# Design review: an antibody Fv against a Polaribacter plasmid stabilization protein

Target, the plasmid stabilization protein from Polaribacter: MIIKWTDLAYDSFEDEIDFIINKWNKKEALKFSVLVQGFLILLEENPYLGKMSSYKGFRQFVLSTQTKIWYKIDEKMEIIYISFFWNNKKHPTNLIKYLK

Starting Fv, numbered sequentially along each chain: VH: EVQLVESGGGVVQPGGSLRLSCVASGFTFSSSEMNWVRQAPGKGLEWVAFVRAYTGRKYYAESVRGRFTISRDDSKNTVFLQMDSLRPEDTAIYYCAKNLSFKYPVPLRIVFEHWGQGTLVTVSS VL: QSALTQPASVSGSPGQSITISCTGTTSDVGDLDDVSWYQQHPGKAPKAIIFDVSKRPSGISNRFSGSKFGNTASLTISGLQAEDEADYYCAALDDFLNALFGGGTKVTVL

Predicted complex (target, then binder):
Amino acid sequence: MIIKWTDLAYDSFEDEIDFIINKWNKKEALKFSVLVQGFLILLEENPYLGKMSSYKGFRQFVLSTQTKIWYKIDEKMEIIYISFFWNNKKHPTNLIKYLK
Amino acid sequence: EVQLVESGGGVVQPGGSLRLSCVASGFTFSSSEMNWVRQAPGKGLEWVAFVRAYTGRKYYAESVRGRFTISRDDSKNTVFLQMDSLRPEDTAIYYCAKNLSFKYPVPLRIVFEHWGQGTLVTVSS
Amino acid sequence: QSALTQPASVSGSPGQSITISCTGTTSDVGDLDDVSWYQQHPGKAPKAIIFDVSKRPSGISNRFSGSKFGNTASLTISGLQAEDEADYYCAALDDFLNALFGGGTKVTVL
């Protein structure tokens, strides 16, 4: 399947990078970026790697101890939409805003 | 055939300003991350600035932070370097460089895949 | 200034193999496979010859190879030829998003 990124996915990815840089350093942020790239290559061939969530259509995958990636599959178009990156240190009520 | 063509170099007095341009062709510019790298006469390479694709977030070497501004115009396939408060130590050939493209964004991984010919900036009285 | 240390010069005869070292810190070199190498002939722009420690871009001869052990990356040029006479720079990223270049190594073909 083809992978496409939403605007929220780009923004939340960059926010995770900035979070990691501020908390640790750029080298840890680079490691996270490489981890994301590796996961997306696998996801392209294995769309169902992420667990189905309690929110209809959304799948989630644990990328690291702090970060999950959320995505949806358009089966008709054979497209995987990367929806957003979520840091589990954030308040859970903010997650619901992204799931709409 | 990737091409990167720099322009805007010249001779300027200390404290002056110059704006460099780099026009790109032969690749999808809007998804590519762009750099400026300089080389003082007889010296080695020094990274100057980097601009991310998509979000347009900008990064600078400490030696130029607050004086130089990188920007991009995806509609013109062009990256810019605005250089203000120029000093004699800014004298160098300035190269535009394209990062190696990855299948997915890796915004902190800098591999200078393609280089332009460079443009000379001389800062002297 | 540069945090990556290269020898100032390396020389060899045609047909020999030479190795250029690039030494940095654990955080800059040791922990990640993010080292790249650039060749620059006099008066010309640099050209990428190795990335991710050991990978060659399309069009780069297999006479160029890269490796890493501990905090030292190495570029090896086998079957040395006259056109290999150039300056060679290693690069990596530091903790502050700066690209670090080595000071450069002048290769002379005797």

All structures and binding effects described here were computed, not measured.

## Heavy CDR3 and light CDR3

With heavy P107A, the binder was predicted to grip the target better. The proline, in CDR3, had rested against target F13, whereas the alanine only grazed target S33 and Q37. Its neighbour, heavy V106, gained packing against target W5 and F13 and a backbone hydrogen bond to S33, although heavy Y104 lost target I3. Removing the rigid ring may have let the loop seat its valine more closely. This became the best design so far.

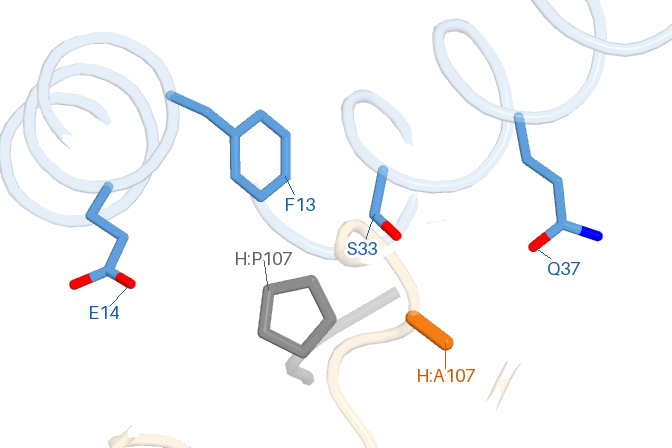
Heavy P107A beside target F13, E14, S33 and Q37, with the old side chain gray, the new one orange and target residues blue. Dashes in these pictures mark polar contacts in a single prediction; the text goes by what most predictions agree on, which may be fewer bonds.

The predicted affinity of the heavy K103N+P105I plus light D94W variant decreased sharply, and it was dropped. In the CDR3 loops, heavy K103 had formed a salt bridge with target E44, heavy P105 had lain against target W5 and Y10, and light D94 had made a backbone hydrogen bond to target K26. The mutant could not be placed reliably on the target, so its contacts offered no explanation.

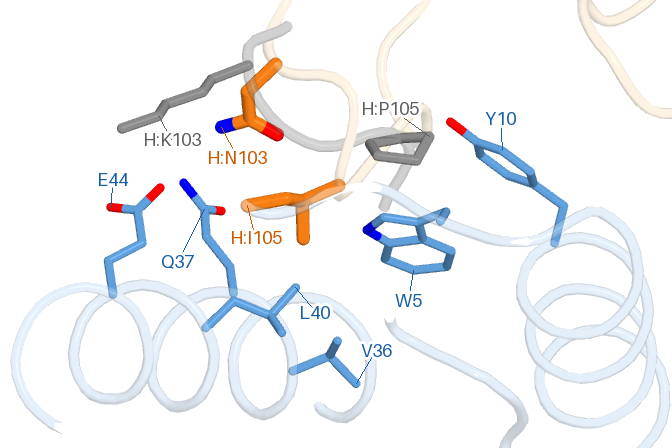
Heavy K103N+P105I with target W5, Y10, V36, Q37, L40 and E44.

Modeling suggested that, upon heavy K103F+L108I, the binder lost affinity. The phenylalanine gave up the salt bridge to target E44 and found no lasting partner. The isoleucine kept the leucine's contacts with target I17, L30 and S33 but missed F13, while heavy Y104 regained target I3. Either the lost charge or the altered branching could have been responsible, and neither mutation was kept.

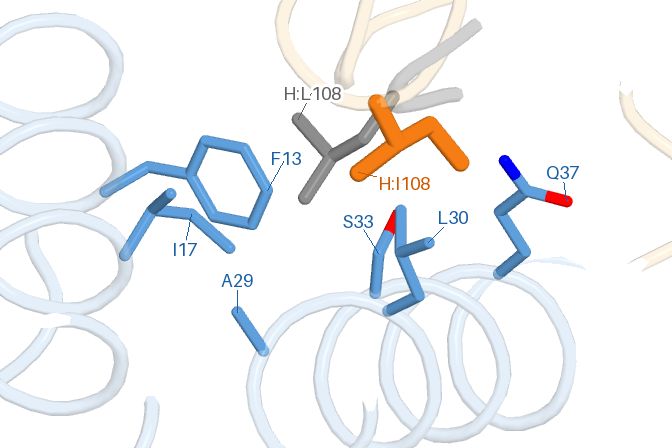
Heavy L108I with target F13, I17, A29, L30, S33 and Q37.

## Heavy CDR2 and light CDR1

For heavy Y54H plus light L32I, the prediction was enhanced binding. In heavy CDR2, the histidine preserved the tyrosine's packing against target Y10 and added a hydrogen bond to it. In light CDR1, isoleucine touched target K26 and L30 just as leucine had. The hydrogen bond was a plausible source of the gain, though this design did not separate the mutations. Both were carried forward.

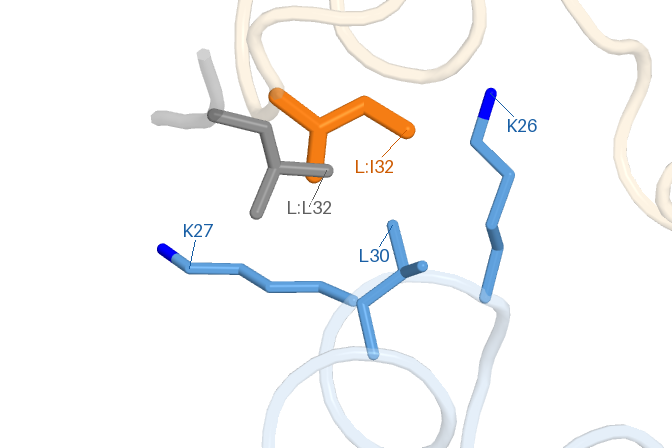
Light L32I with target K26, K27 and L30.

## The CDR3 loops and the target's nonpolar patches

Heavy Y104F plus light D95Q+A99P yielded a binder expected to grip more firmly than the best design so far. The phenylalanine lost the tyrosine's hydrogen bond to target E44, kept its packing against L40, I41 and E44, and reached I3, a largely nonpolar setting that should suit a plain aromatic ring. In light CDR3, position 95 still only brushed target I21 and K26, and position 99 still had no stable contact. Light D28 gained a backbone hydrogen bond to target K26. All three mutations were kept, their individual shares unknown.

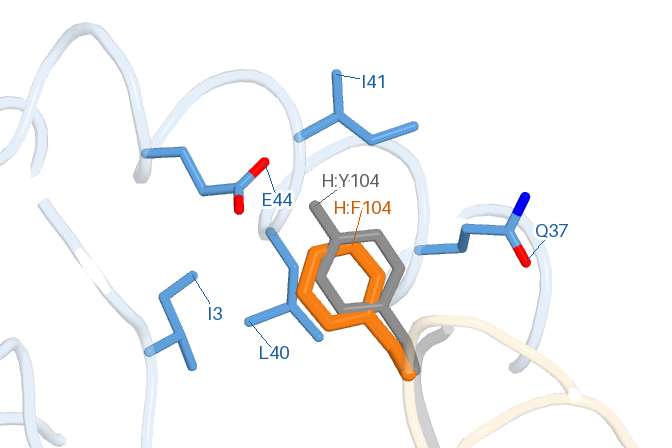
Heavy Y104F with target I3, Q37, L40, I41 and E44.

With heavy L108P, the modeled grip weakened. Leucine had spanned target F13, I17, A29, L30 and S33, while proline reached only L30 and S33. The shorter side chain probably gave up hydrophobic packing that nothing in this design replaced. The leucine stayed.

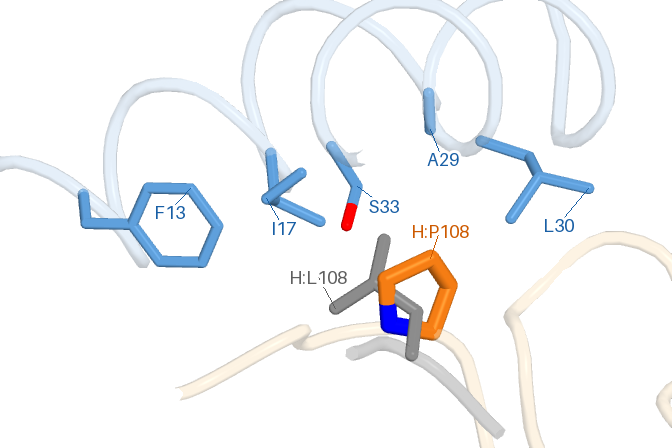
Heavy L108P with target F13, I17, A29, L30 and S33.

## Heavy CDR2 and the acidic helix

The computed affinity of the heavy T55V+R57H+P105W variant fell steeply. Heavy R57 had formed salt bridges with target D11, E14, D15 and D18; histidine, usually uncharged, offered only a hydrogen bond to D11 and packing against E14. Valine lacked the threonine's hydrogen bond to target E14 and lay against D7, Y10 and D11. The tryptophan added target F13 and E14 to the proline's contacts, and heavy Y59 bonded to target E14, while heavy L108 lost target A29. Lost charge pairing may have outweighed the extra packing. The design was set aside.

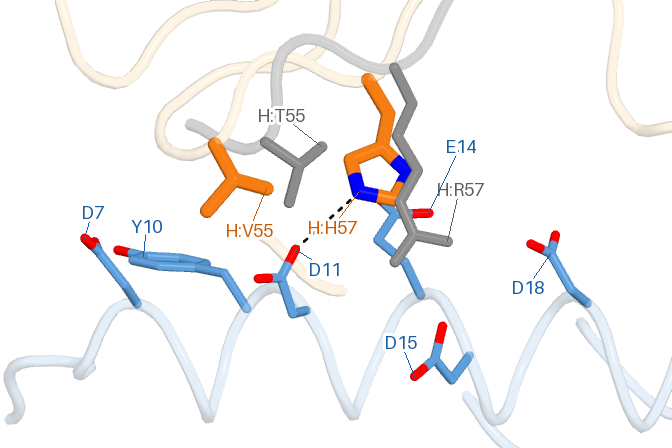
Heavy T55V+R57H with target D7, Y10, D11, E14, D15 and D18.

Modeling suggested that, upon heavy A53R+R57N plus light D94F, the binder lost much of its affinity. Asparagine replaced the salt bridges of heavy R57 with a hydrogen bond to target E14. The new arginine at heavy 53 merely skimmed target Y10, as the alanine had E14, so it apparently could not substitute. Light 94 remained at the fringe of target K26, and light D28 lost its backbone bond to that lysine. None of these mutations was kept.

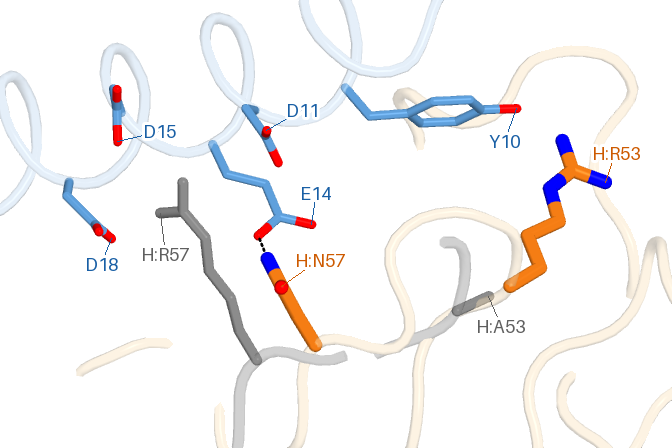
Heavy A53R+R57N with target Y10, D11, E14, D15 and D18.

## The central patch and the light-chain edge

For heavy V106Q plus light I32L, the prediction was reduced binding. Valine had nestled among target W5, F13, V36 and Q37 with a backbone bond to S33; glutamine only hydrogen-bonded to Q37. Heavy L108 lost target F13, I17 and S33, although heavy P105 picked up F13 and heavy A107 picked up I17. The light-chain leucine kept target K26 and L30 but lost K27. A polar side chain may have unsettled this version of the heavy loop, and the pair was discarded.

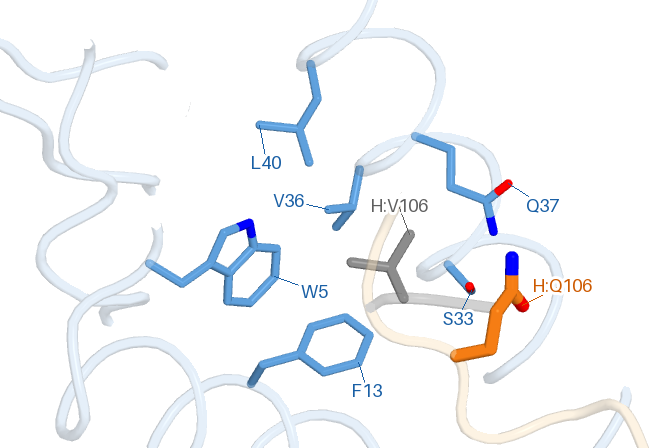
Heavy V106Q with target W5, F13, S33, V36, Q37 and L40.

Light F96Y yielded a binder predicted to hold about as firmly as the best design so far. Either ring at this CDR3 position made only glancing contact with target I21, so the added hydroxyl seemed to have little to engage. The phenylalanine stayed.

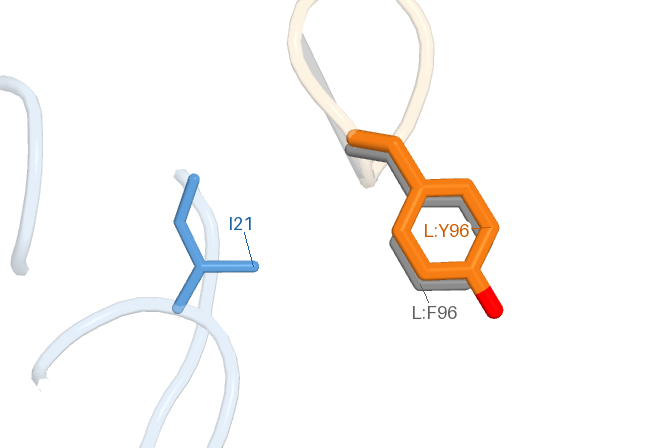
Light F96Y with target I21.

## The heavy-chain loops

With heavy T55G, the binder was predicted to grip the target worse. The CDR2 threonine had packed against target Y10, D11 and E14 and hydrogen-bonded to E14, whereas glycine made no persistent contact. Target E14 also lost its salt bridge to heavy R57, while gaining a hydrogen bond from heavy Y59. The threonine, which was retained, may help organize this polar cluster.

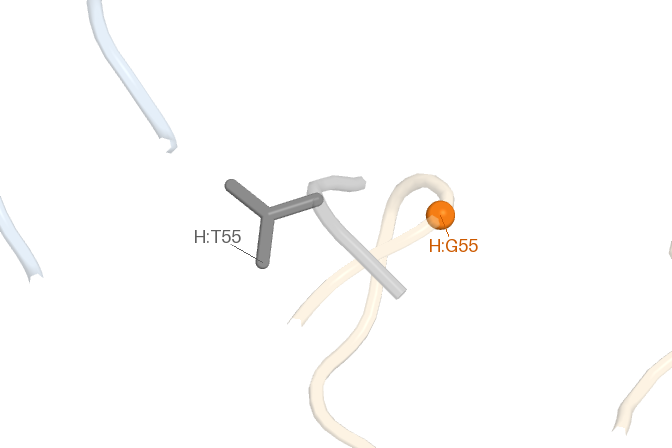
Heavy T55G, with the old binder laid onto the new pose and no target residue near enough to draw.

The predicted affinity of the heavy S31D+V106Q+L108P variant was roughly maintained. Heavy 31, in CDR1, had no stable contact before or after. The glutamine touched only target Q37, and the proline scarcely reached target I17 and L30, so much hydrophobic packing disappeared. Heavy A107, however, gained packing against target I17 and a backbone hydrogen bond to S33. That may have compensated, but the contacts did not fully explain why mutations from two weaker designs were tolerated together. The best design so far stood.

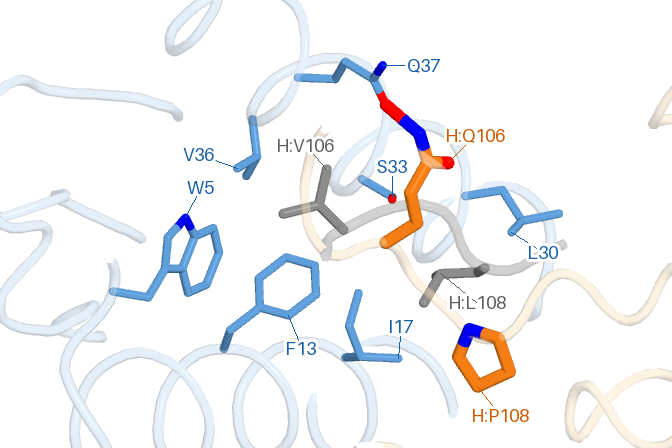
Heavy V106Q+L108P with target W5, F13, I17, L30, S33, V36 and Q37.

Modeling suggested that, upon heavy F104K, the binder lost affinity. Lysine formed a salt bridge with target E44 and still touched L40, but gave up I3 and I41. Heavy K103 lost its own bridge to target E44, as did heavy R52 to target E14. The new ion pair apparently just displaced an existing one at the cost of aromatic packing, and it was not adopted.

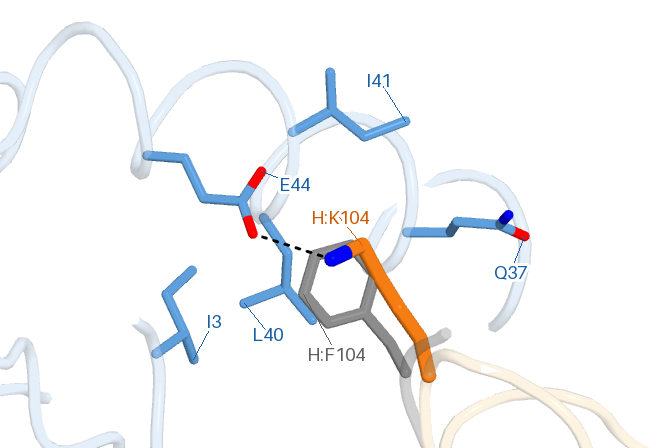
Heavy F104K with target I3, Q37, L40, I41 and E44.

## The acidic helix and the lysine patch

For heavy R57A plus light D34F+F96Y, the prediction was greatly reduced binding. Alanine kept none of the arginine's contacts with the acidic helix. In light CDR1, D34F traded a salt bridge with target K26 for packing against L30, while light Y96 made no consistent contact. Light D28 also lost its bond to target K26, and light I32 lost target K27. Since light F96Y alone had been neutral, the charge removals were the likelier cause, though they were not separated. The design was dropped.

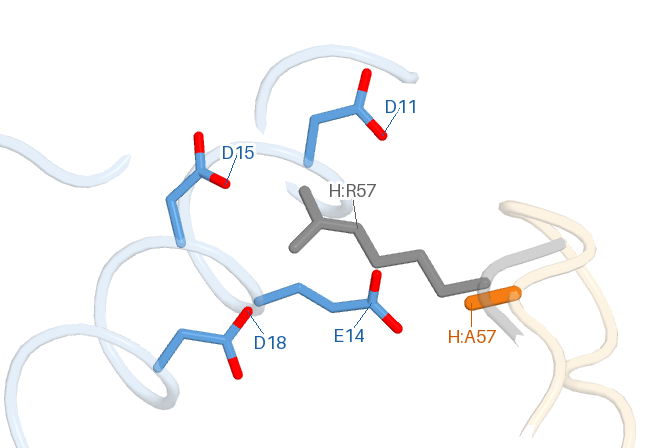
Heavy R57A with target D11, E14, D15 and D18.

Light I32L yielded a binder expected to grip about as firmly as the best design so far. Both isomers lay against target K26, K27 and L30, and the isoleucine stayed. This indifference suggested that heavy Y54H had driven the earlier gain alongside light L32I, and heavy V106Q the loss alongside light I32L.

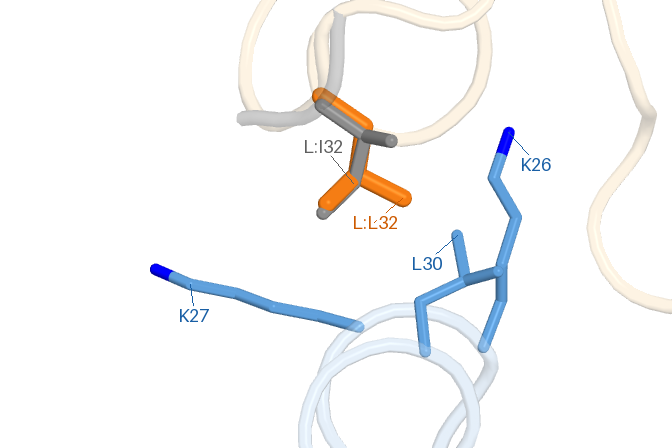
Light I32L with target K26, K27 and L30.

## Heavy CDR3 near target W5 and E44

With heavy K103R+P105I, the predicted grip worsened. Arginine preserved the salt bridge to target E44, but isoleucine lost the proline's packing against target W5 and Y10, and heavy L108 slipped off target F13. The proline may have shaped the loop, although it was never mutated alone. Neither mutation was kept.

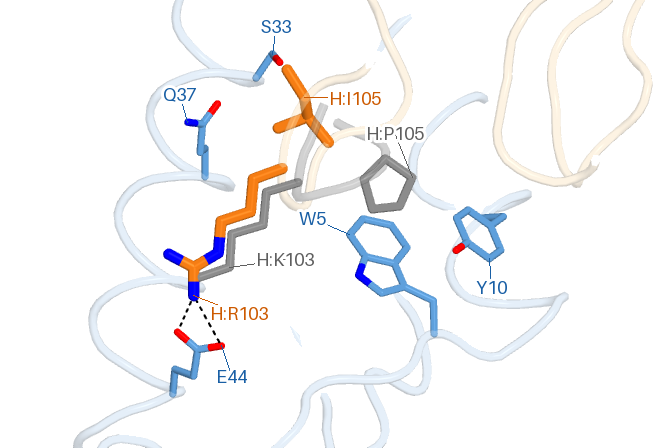
Heavy K103R+P105I with target W5, Y10, S33, Q37 and E44.

## The whole interface

The best design overall carried heavy Y54H+Y104F+P107A and light L32I+D95Q+A99P. It was predicted to bind far better than the starting Fv, with a confidently modeled interface.

Final sequence: VH: EVQLVESGGGVVQPGGSLRLSCVASGFTFSSSEMNWVRQAPGKGLEWVAFVRAHTGRKYYAESVRGRFTISRDDSKNTVFLQMDSLRPEDTAIYYCAKNLSFKFPVALRIVFEHWGQGTLVTVSS VL: QSALTQPASVSGSPGQSITISCTGTTSDVGDIDDVSWYQQHPGKAPKAIIFDVSKRPSGISNRFSGSKFGNTASLTISGLQAEDEADYYCAALDQFLNPLFGGGTKVTVL

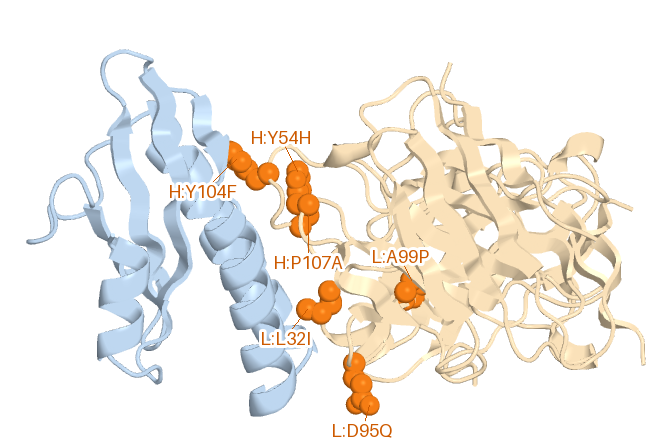
The final complex, with the target pale blue, the binder pale orange and side chains that differ from the start as orange spheres.

The predictions favored a hydrophobic heavy CDR3 flanked by complementary charges. In that loop, they favored phenylalanine at 104 against target I3, L40 and I41, proline at 105 against target W5 and Y10, and a small alanine at 107. Aliphatic heavy V106 and L108 covered the surface around target F13, and a positive residue at heavy 103 met target E44.

Along the acidic helix, the favored arrangement had heavy R57 bridging target D11, E14, D15 and D18, heavy R52 and T55 engaging target E14, and heavy H54 against target Y10. On the light chain, D34 and D31 paired with target K26 and K27 respectively, backbone hydrogen bonds held target K26, and light L97 and either isoleucine or leucine at light 32 covered target L30.

Above all, the predictions argued against replacing heavy R57: every design that did so fared far worse, though each carried other mutations too. Designs replacing heavy K103, heavy P105 or light D34 also lost ground, with the same caveat. Glycine at heavy 55 and lysine at heavy 104 were disfavored on their own. Heavy V106Q and L108P were tolerated only together, alongside heavy S31D, and even then brought no predicted gain.